An exposed strand edge poses a mixed chemical problem: its backbone offers hydrogen bonds, while the side chains around it range from greasy to charged. A binder has to accommodate them all at once. Here that edge belongs to a CarD family transcriptional regulator from Pseudomonadota, and its partner is a 76-residue minibinder.

Target sequence: MSHEILFSIGDTVVYPTRGVGCVKDIETQDISGHILQVYVIQFDHDQLTIRLPLTRALSSGLRKLSAPDVFHKTLEVLKAPPQVRKIMWSKRAQEFEAKINSGNPLSIAEVLRDLYKIQPNQEQSYSERQIFQSALVRLAREKALVENTTISQATQDIECSLSSKLS

Starting binder: MDIDDLSEEELLELIKKLAKRAKKDGKKTIFVIDNEKRSEEFFKKAEEVLKKYGKDGEVIEIGISPNDYRRVFRKR

Predicted starting complex, target first:
């Protein structure tokens, strides 16, 4: 049974745990007469390639770039008040990592919203800063491509949205 | 053909072929394998295949699940 090819060579895609990448090739492999096809997806920002069987594409969460209206909705999330959770930091960090690894822009925006600190406090730890930067990079890279702008500009726009609730 | 239809021996052969291709390409590569169906013994064999055939200066990572890509040998 042949499987539908959902992505073409040259397509920009998002892999949930790695972010934005590009389909560089669709390789055919012959294993004892069994013919398998494998996406070769390159992530230039970390010089990584993922080899992903076609039958694993959807289950892995591989997708095309988000529609532009998704990023309009991310602005609303970024401006909303942070959601405080009364749980151990280790549990909260796991929740944040899961949201980032989901690859969902709205979920990633929630991480930024909840970790953004308008004023100094004890929770501005190294681990909080690392999670925040991971989410910021992930969202900015996709936003830049969706809106046809630079990563620097997308980053600035995100940070401006976060700071806009200071008043 | 679905990857789930492969025997463990066939899957190890696939890993070997992909490792050789990644080595030739010189890129760090992750292979995504659904590990919920595979024993720890299988993954030990897969790691041995990757160590043997993926030696030339690249990190070849085997994915246990979409969220766990750190069970591999790494090169500097």
């Amino acid at each position: 049974m042949s499987h539908e090819i959902l992505f073409s060579i040259g397509d920009t895609v998002v892999y949930p745990t790695r972010g934005v990448g590009c389909v560089k090739d669709i390789e055919t492999q012959d294993i004892s007469g069994h013919i398998l096809q494998v996406y070769v997806i390159q992530f230039d920002h970390d010089q990584l390639t993922i080899r992903l069987p076609l039958t694993r594409a959807l289950s892995s969460g591989l997708r095309k770039l988000s529609a532009p209206d998704v990023f309009h909705k991310t602005l609303e999330v970024l401006k909303a008040p942070p959601q405080v959770r009364k749980i151990m930091w280790s549990k909260r960090a796991q929740e944040f990592e899961a949201k980032i690894n989901s690859g969902n822009p709205l979920s990633i925006a929630e991480v930024l919203r909840d970790l953004y600190k308008i004023q100094p406090n004890q929770e501005q730890s190294y681990s909080e800063r690392q999670i925040f930067q991971s989410a910021l990079v992930r969202l900015a890279r996709e936003k830049a491509l969706v809106e046809n702008t630079t990563i620097s500009q997308a980053t600035q726009d995100i940070e401006c949205s976060l700071s806009s609730k200071l008043s | 053909m679905d990857i789930d239809d492969l025997s463990e021996e066939e899957l190890l052969e696939l890993i070997k072929k992909l490792a050789k291709r990644a080595k030739k390409d010189g890129k760090k590569t992750i292979f995504v394998i659904d590990n919920e169906k595979r024993s720890e013994e299988f993954f030990k064999k897969a790691e041995e295949v990757l160590k043997k055939y993926g030696k030339d200066g690249e990190v070849i990572e085997i994915g246990i699940s979409p969220n766990d890509y750190r069970r591999v040998f790494r090169k500097r």

Every structure and every effect on binding below is a computational prediction, with nothing measured. Each round mutates the working design, the best so far. Residues belong to the binder unless marked as the target's.

## Round 1: The N-terminus

Is M1V+D2S+D4P+E13W a downgrade from the start? Yes, a large predicted one. D2 and D4 originally form salt bridges with target R56, while M1 and E13 rest against target H34 and I31, respectively. The variant cannot be placed reliably, so the lost acids are only suspects.

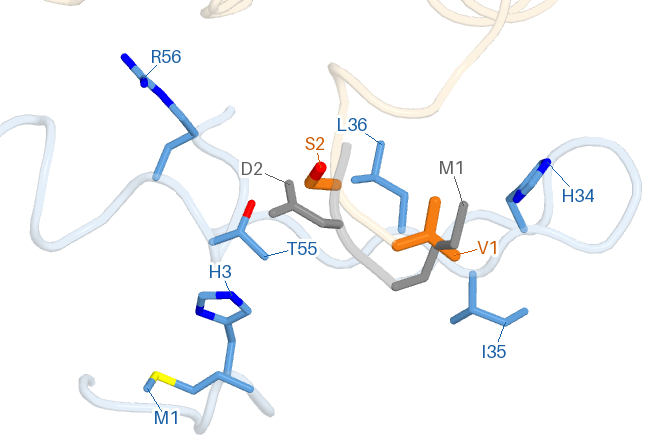
M1V and D2S near target H34, T55 and R56, with old side chains gray, new ones orange and target residues blue. Only one of the repeated predictions is pictured each time, with dashes for its possible hydrogen bonds; the text follows the consensus of the predictions, so the two can differ.

## Round 2: Two phenylalanines

Does L14F+D34F make the association less stable? No, it is predicted to become more stable, and this becomes the working design. In the first helix, F14 keeps leucine's contacts with target Q29, I31 and L36 and also reaches target V38 and P53. In a loop, F34 still lies against target R56, adding a backbone hydrogen bond to it and contact with target S59 and S60. Both rings plausibly bury more surface, though their contributions cannot be separated.

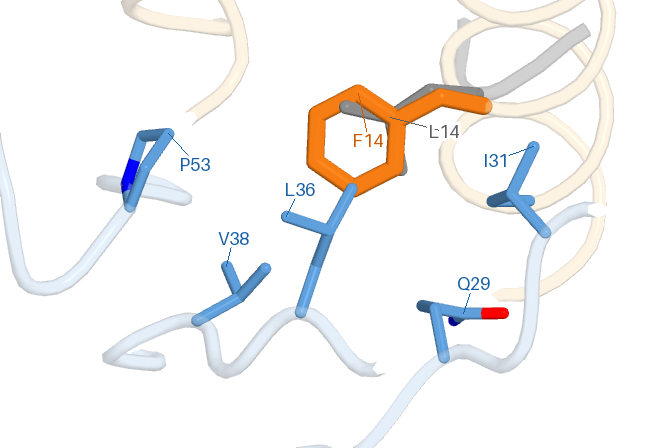
L14F among target Q29, I31, L36, V38 and P53.

## Round 3: Tryptophan in the helix

How does F14W+K17R+F31I+E61Q affect binding strength? Predicted strength falls sharply. W14 misses target P53, R17 gives up lysine's packing against target Q29 and I31, and Q61 loses the salt bridge to target R18. The binder's new I31 pairs with the target strand, but the losses apparently outweigh that.

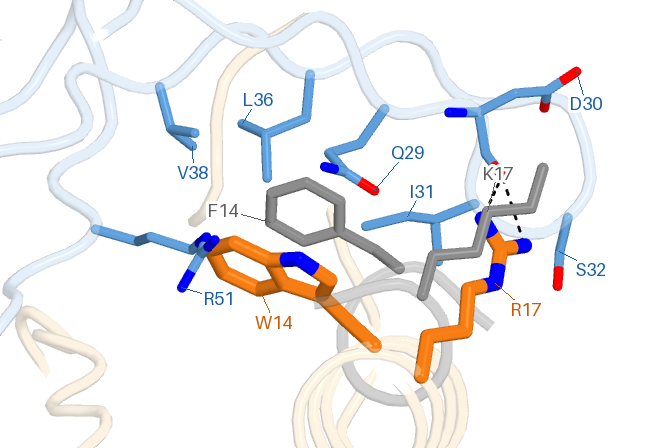
F14W and K17R near target Q29, D30 and I31.

## Round 4: Two tyrosines

Is K17Y+L18Y a stronger or weaker binder than the working design? Much weaker, by prediction. K17 normally hydrogen-bonds to the backbone of target D30, and L18 meets target V38. Adjacent rings may crowd this helix face, but no dependable arrangement emerges to check.

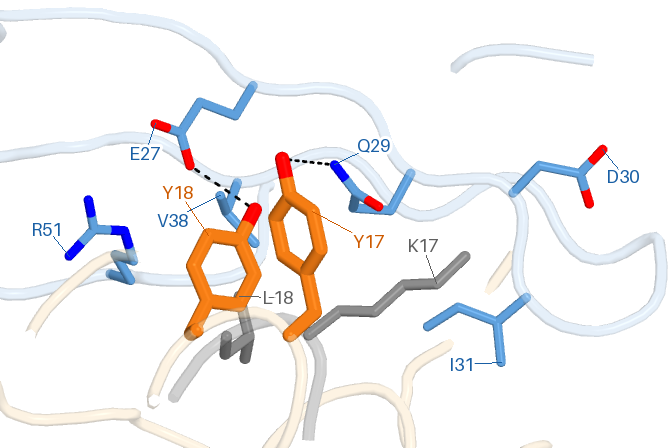
K17Y and L18Y near target Q29, D30 and V38.

## Round 5: Helix and strand

True or false: does E10V+T29S change binding very little? False; modelled binding deteriorates greatly. V10 keeps glutamate's contact with target I31 and adds target H34, while S29 largely withdraws from target R51. Elsewhere F14 loses target P53, which may reflect a shifted helix.

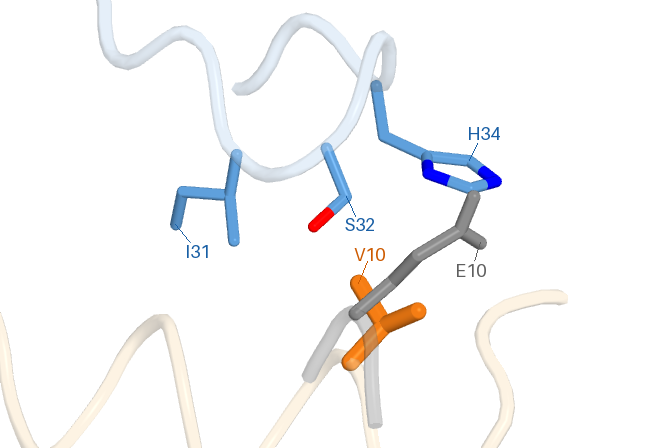
E10V beside target I31, S32 and H34.

## Round 6: Moving charges

What's the binding outcome of M1L+D2I+K28S+F34E? A large predicted reduction. L1 leaves target H34 and L36, I2 loses aspartate's bonds to target T55 and R56, and S28 no longer leans on target L48. E34 retains target R56 but lacks the ring's contact with target S59 and S60. Any of these could contribute.

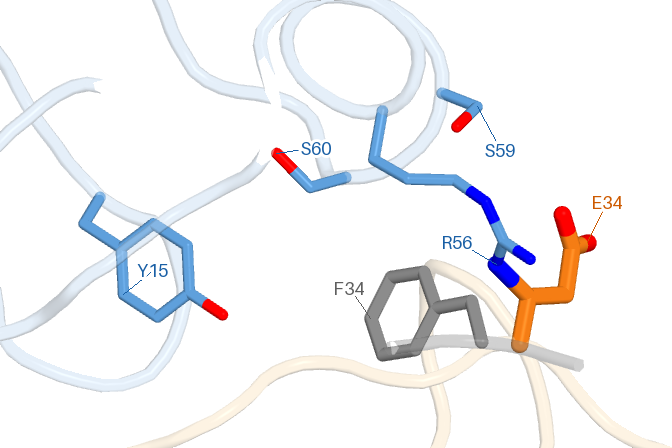
F34E near target R56, S59 and S60.

## Round 7: Loops and strand

Should D2N+I3V+K27I+F31D count as a downgrade? Yes, a severe one in the prediction. It removes the charge that pairs D2 with target R56, shortens I3 beside target P53, and replaces the side chains touching target Q42 and R51. With no trustworthy complex, the cause stays open.

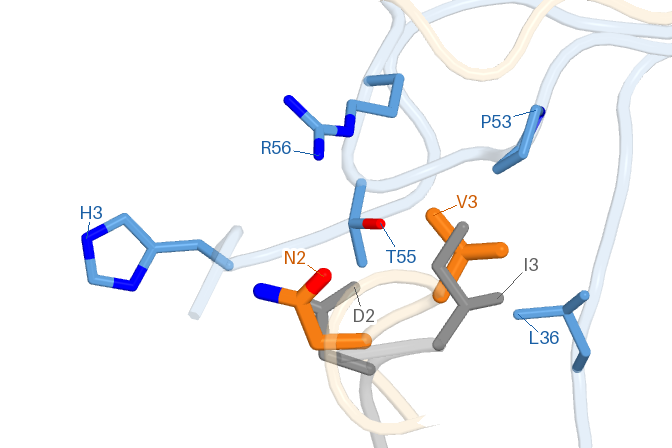
D2N and I3V near target P53, T55 and R56.

## Round 8: Tyrosine at 29

Does T29Y destabilize the association? Yes, the computed association is far less stable. T29 sits in the binder's first strand against target R51. The variant finds no convincing placement, perhaps because a bulky, rigid ring does not fit there.

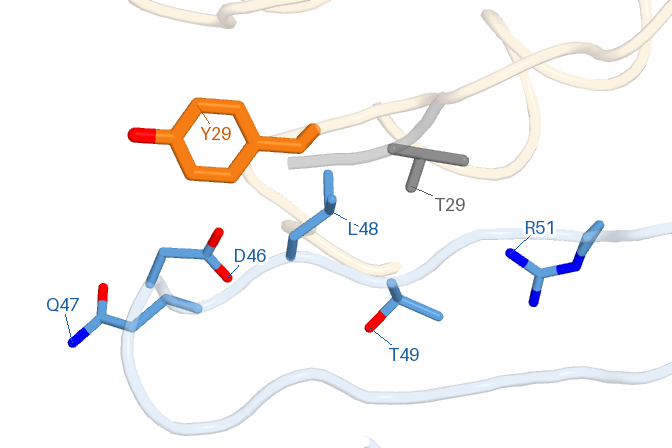
T29Y near target T49 and R51.

## Round 9: Serine at 29

What impact does T29S alone have? Predicted binding strength increases, and the mutation is kept. Without threonine's methyl group, S29 only grazes target L48 and T49, while L18 now meets target R51. Serine may give that arginine room to settle against the helix. This also points to E10V as the liability in round 5.

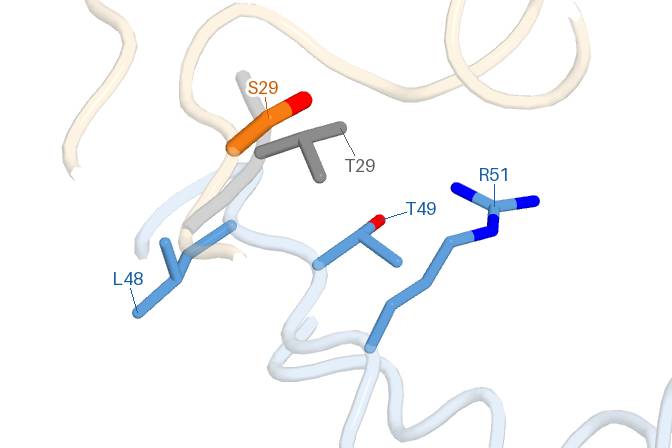
T29S beside target L48, T49 and R51.

## Round 10: Terminus and strand

Does M1H+I3L+K28N+F31I bind more strongly or more weakly? More strongly, by prediction, and all four mutations carry forward. I3 at this stage touches only target R56, whereas L3 also reaches target L36 and P53. N28 preserves lysine's backbone pairing, and the binder's H1 and I31 make lighter contact than their predecessors. The added hydrophobic packing of L3 is a plausible cause, though it is not isolated.

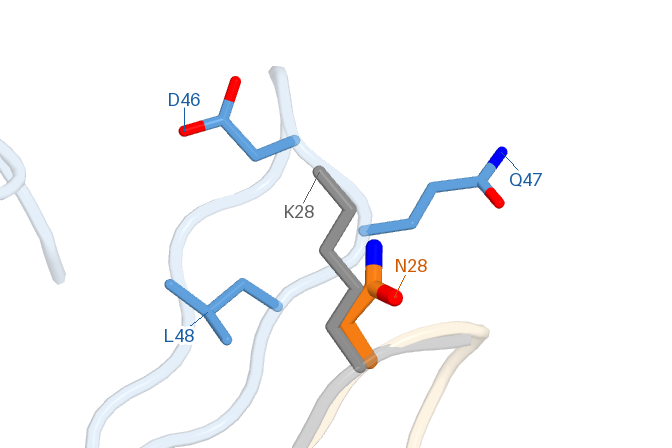
K28N beside target D46, Q47 and L48.

## Round 11: Neutral polar side chains

True or false: does D2N+I30S leave binding about the same? False; predicted binding deteriorates badly. N2 loses aspartate's hydrogen bond to target T55 and salt bridge to target R56. S30 keeps the strand pairing but, unlike isoleucine, does not cover target L48.

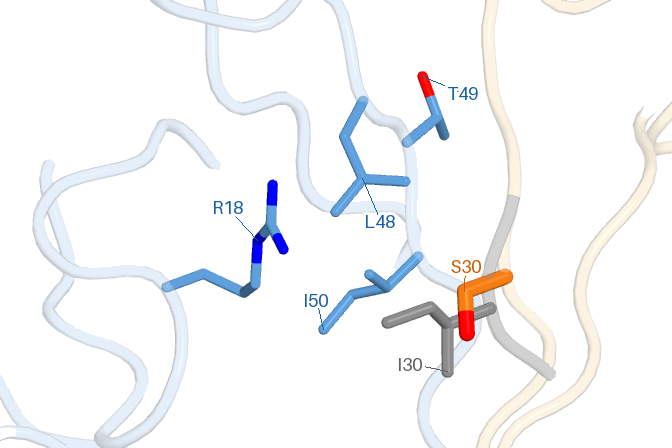
I30S near target L48, T49 and I50.

## Round 12: Arginine at 34

What comes of I15T+F34R+V49I+E58N? A steep reduction in computed binding. Positions 15, 49 and 58 have no lasting target contact before or after, though they could affect the fold. R34 trades the ring's packing for a positive charge near target R56, which probably repels it. E61 also loses its salt bridge to target R18.

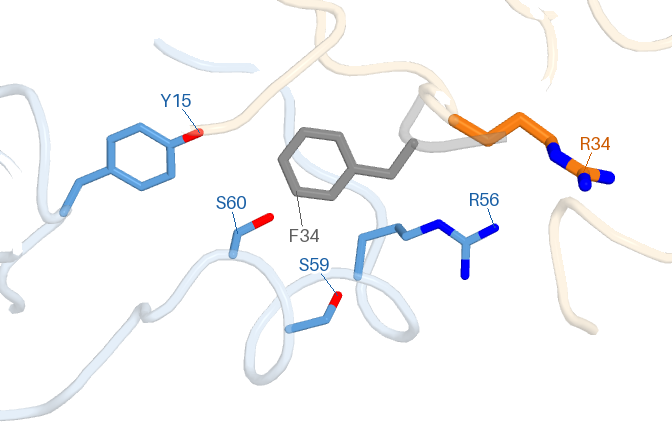
F34R near target R56, S59 and S60.

## Round 13: Helix neighbors

Is E13D+F14I a step down from the working design? Yes, a big predicted one. Position 13 merely brushes target I31 either way. I14 holds target I31 and L36 but loses target Q29, V38 and P53, suggesting that isoleucine cannot span this patch.

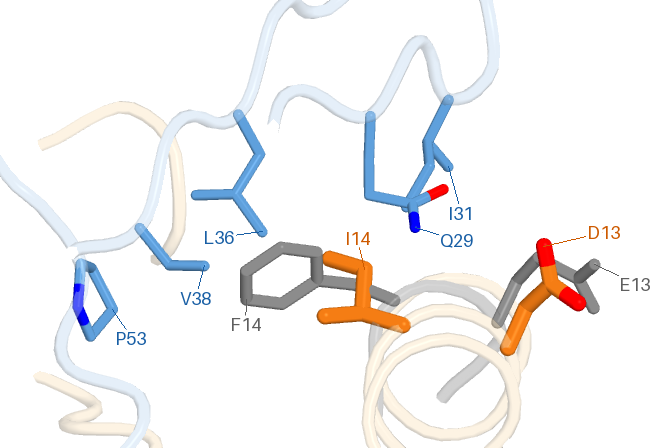
E13D and F14I near target I31, L36, V38 and P53.

## Round 14: Serine at 30

Does I30S by itself make the complex less stable? Yes, much less, as modelled. Isoleucine nestles against target L48 and I50 while its backbone pairs with target T49 and R51. Serine here leaves only faint contact, so hydrophobic packing probably helps hold the strands together.

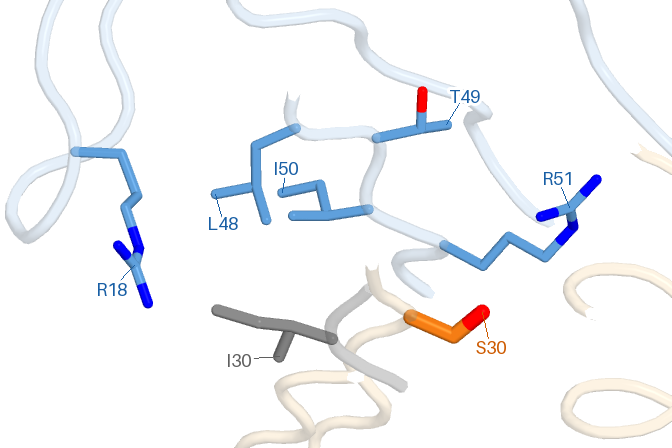
I30S facing target L48, T49, I50 and R51.

## Round 15: Valine at 30

How does E13Q+I30V+N35M+Y69F affect binding strength? It is predicted to drop substantially. V30 retains isoleucine's contacts, Q13 settles against target I31, and position 35 still skims target R56. F69 lacks the hydroxyl that bonds to target Y15, and backbone bonds to target Q47 and R56 disappear elsewhere. No single mutation can be blamed.

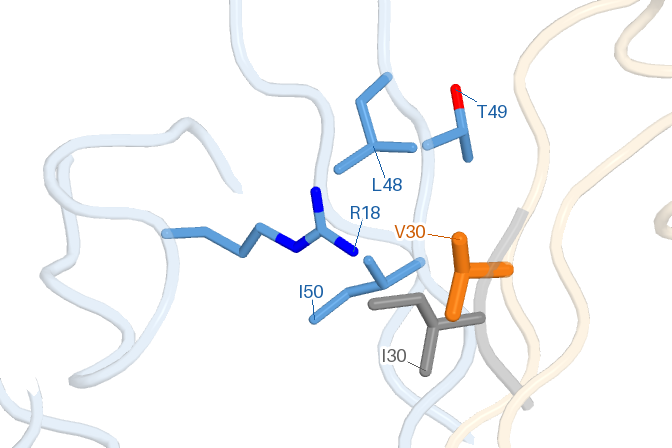
I30V beside target L48, T49 and I50.

## Round 16: Isoleucine at 32

Is H1S+K16D+S29Q+V32I stronger or weaker? Neither; it is predicted to be about on par, so the working design stays. S1 contacts target H34, Q29 gains a hydrogen bond to target R51, and D16 stays off the interface. I32 extends valine's packing from target L52 to target I50, R51 and P53. N28 loses its backbone bond to target Q47, which may offset these gains.

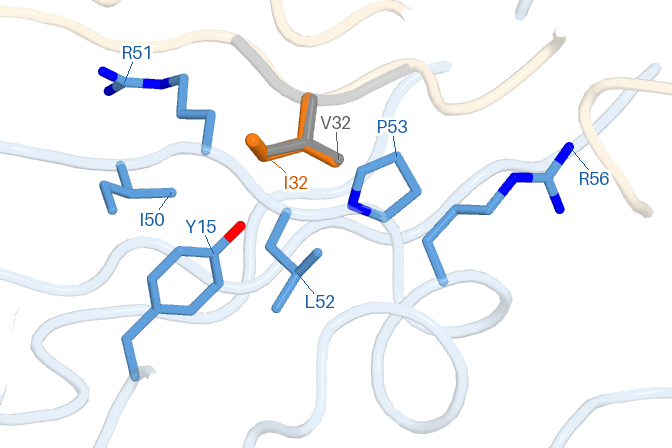
V32I near target I50, R51, L52 and P53.

## Round 17: Around the rim

True or false: does H1M+K24E+I33L+G63V make little difference? False; expected binding deteriorates sharply. Position 1 remains in glancing contact, and positions 24 and 63 stay clear of the target. L33 loses isoleucine's backbone bond to target R56, and Y69 loses its bond to target Y15. The contacts explain this only partly; valine in place of glycine might also strain the fold.

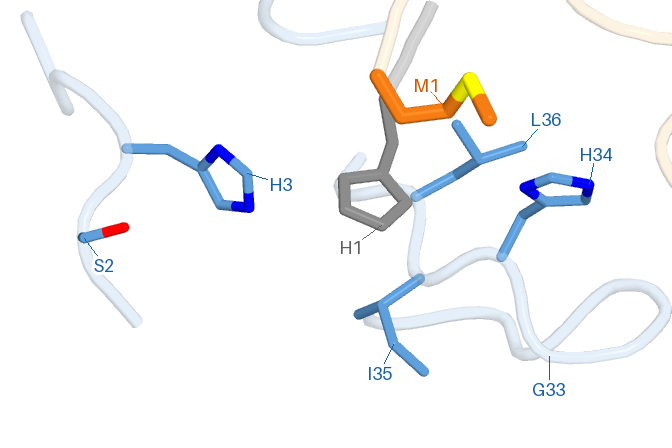
H1M near target H3, H34, I35 and L36.

## What this target wants

The best design comes from round 10. It carries M1H+I3L+L14F+K28N+T29S+F31I+D34F and is predicted to bind far better than the start.

Final binder: HDLDDLSEEELLEFIKKLAKRAKKDGKNSIIVIFNEKRSEEFFKKAEEVLKKYGKDGEVIEIGISPNDYRRVFRKR

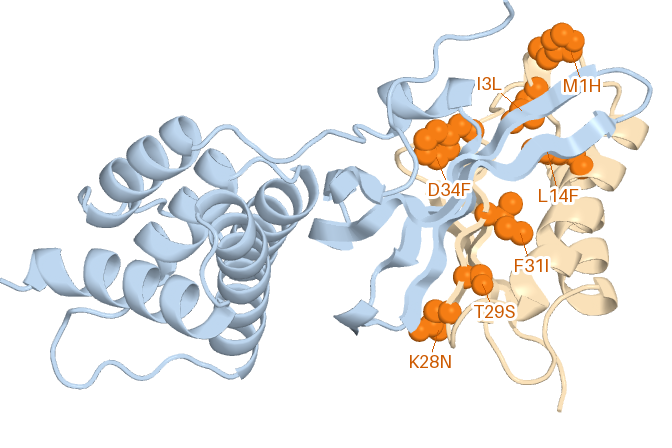
The final complex, with the target pale blue, the binder pale orange and side chains changed from the start as orange spheres.

The predictions favor a binder strand whose backbone at 28, 30 and 32 pairs with target Q47, T49 and R51, with hydrophobic I30 covering target L48 and I50. At 29, serine beats threonine, and glutamine appears tolerable in combination. Single mutations argue clearly against serine at 30 and tyrosine at 29.

The remaining evidence comes from combined mutations. It favors phenylalanine at 14 across the target patch around L36, V38 and P53, leucine nearby at 3, and phenylalanine at 34 against target R56, S59 and S60. Around that packing, the best model keeps acids at 2, 4, 25 and 61 opposite target arginines, R21 opposite target E27, and hydrogen bonds from K17 and Y69 to target D30 and Y15, respectively. Variants with tryptophan or isoleucine at 14, a charged residue at 34, valine at 10, tyrosines at both 17 and 18, or no acid at 2 are all predicted to fare worse.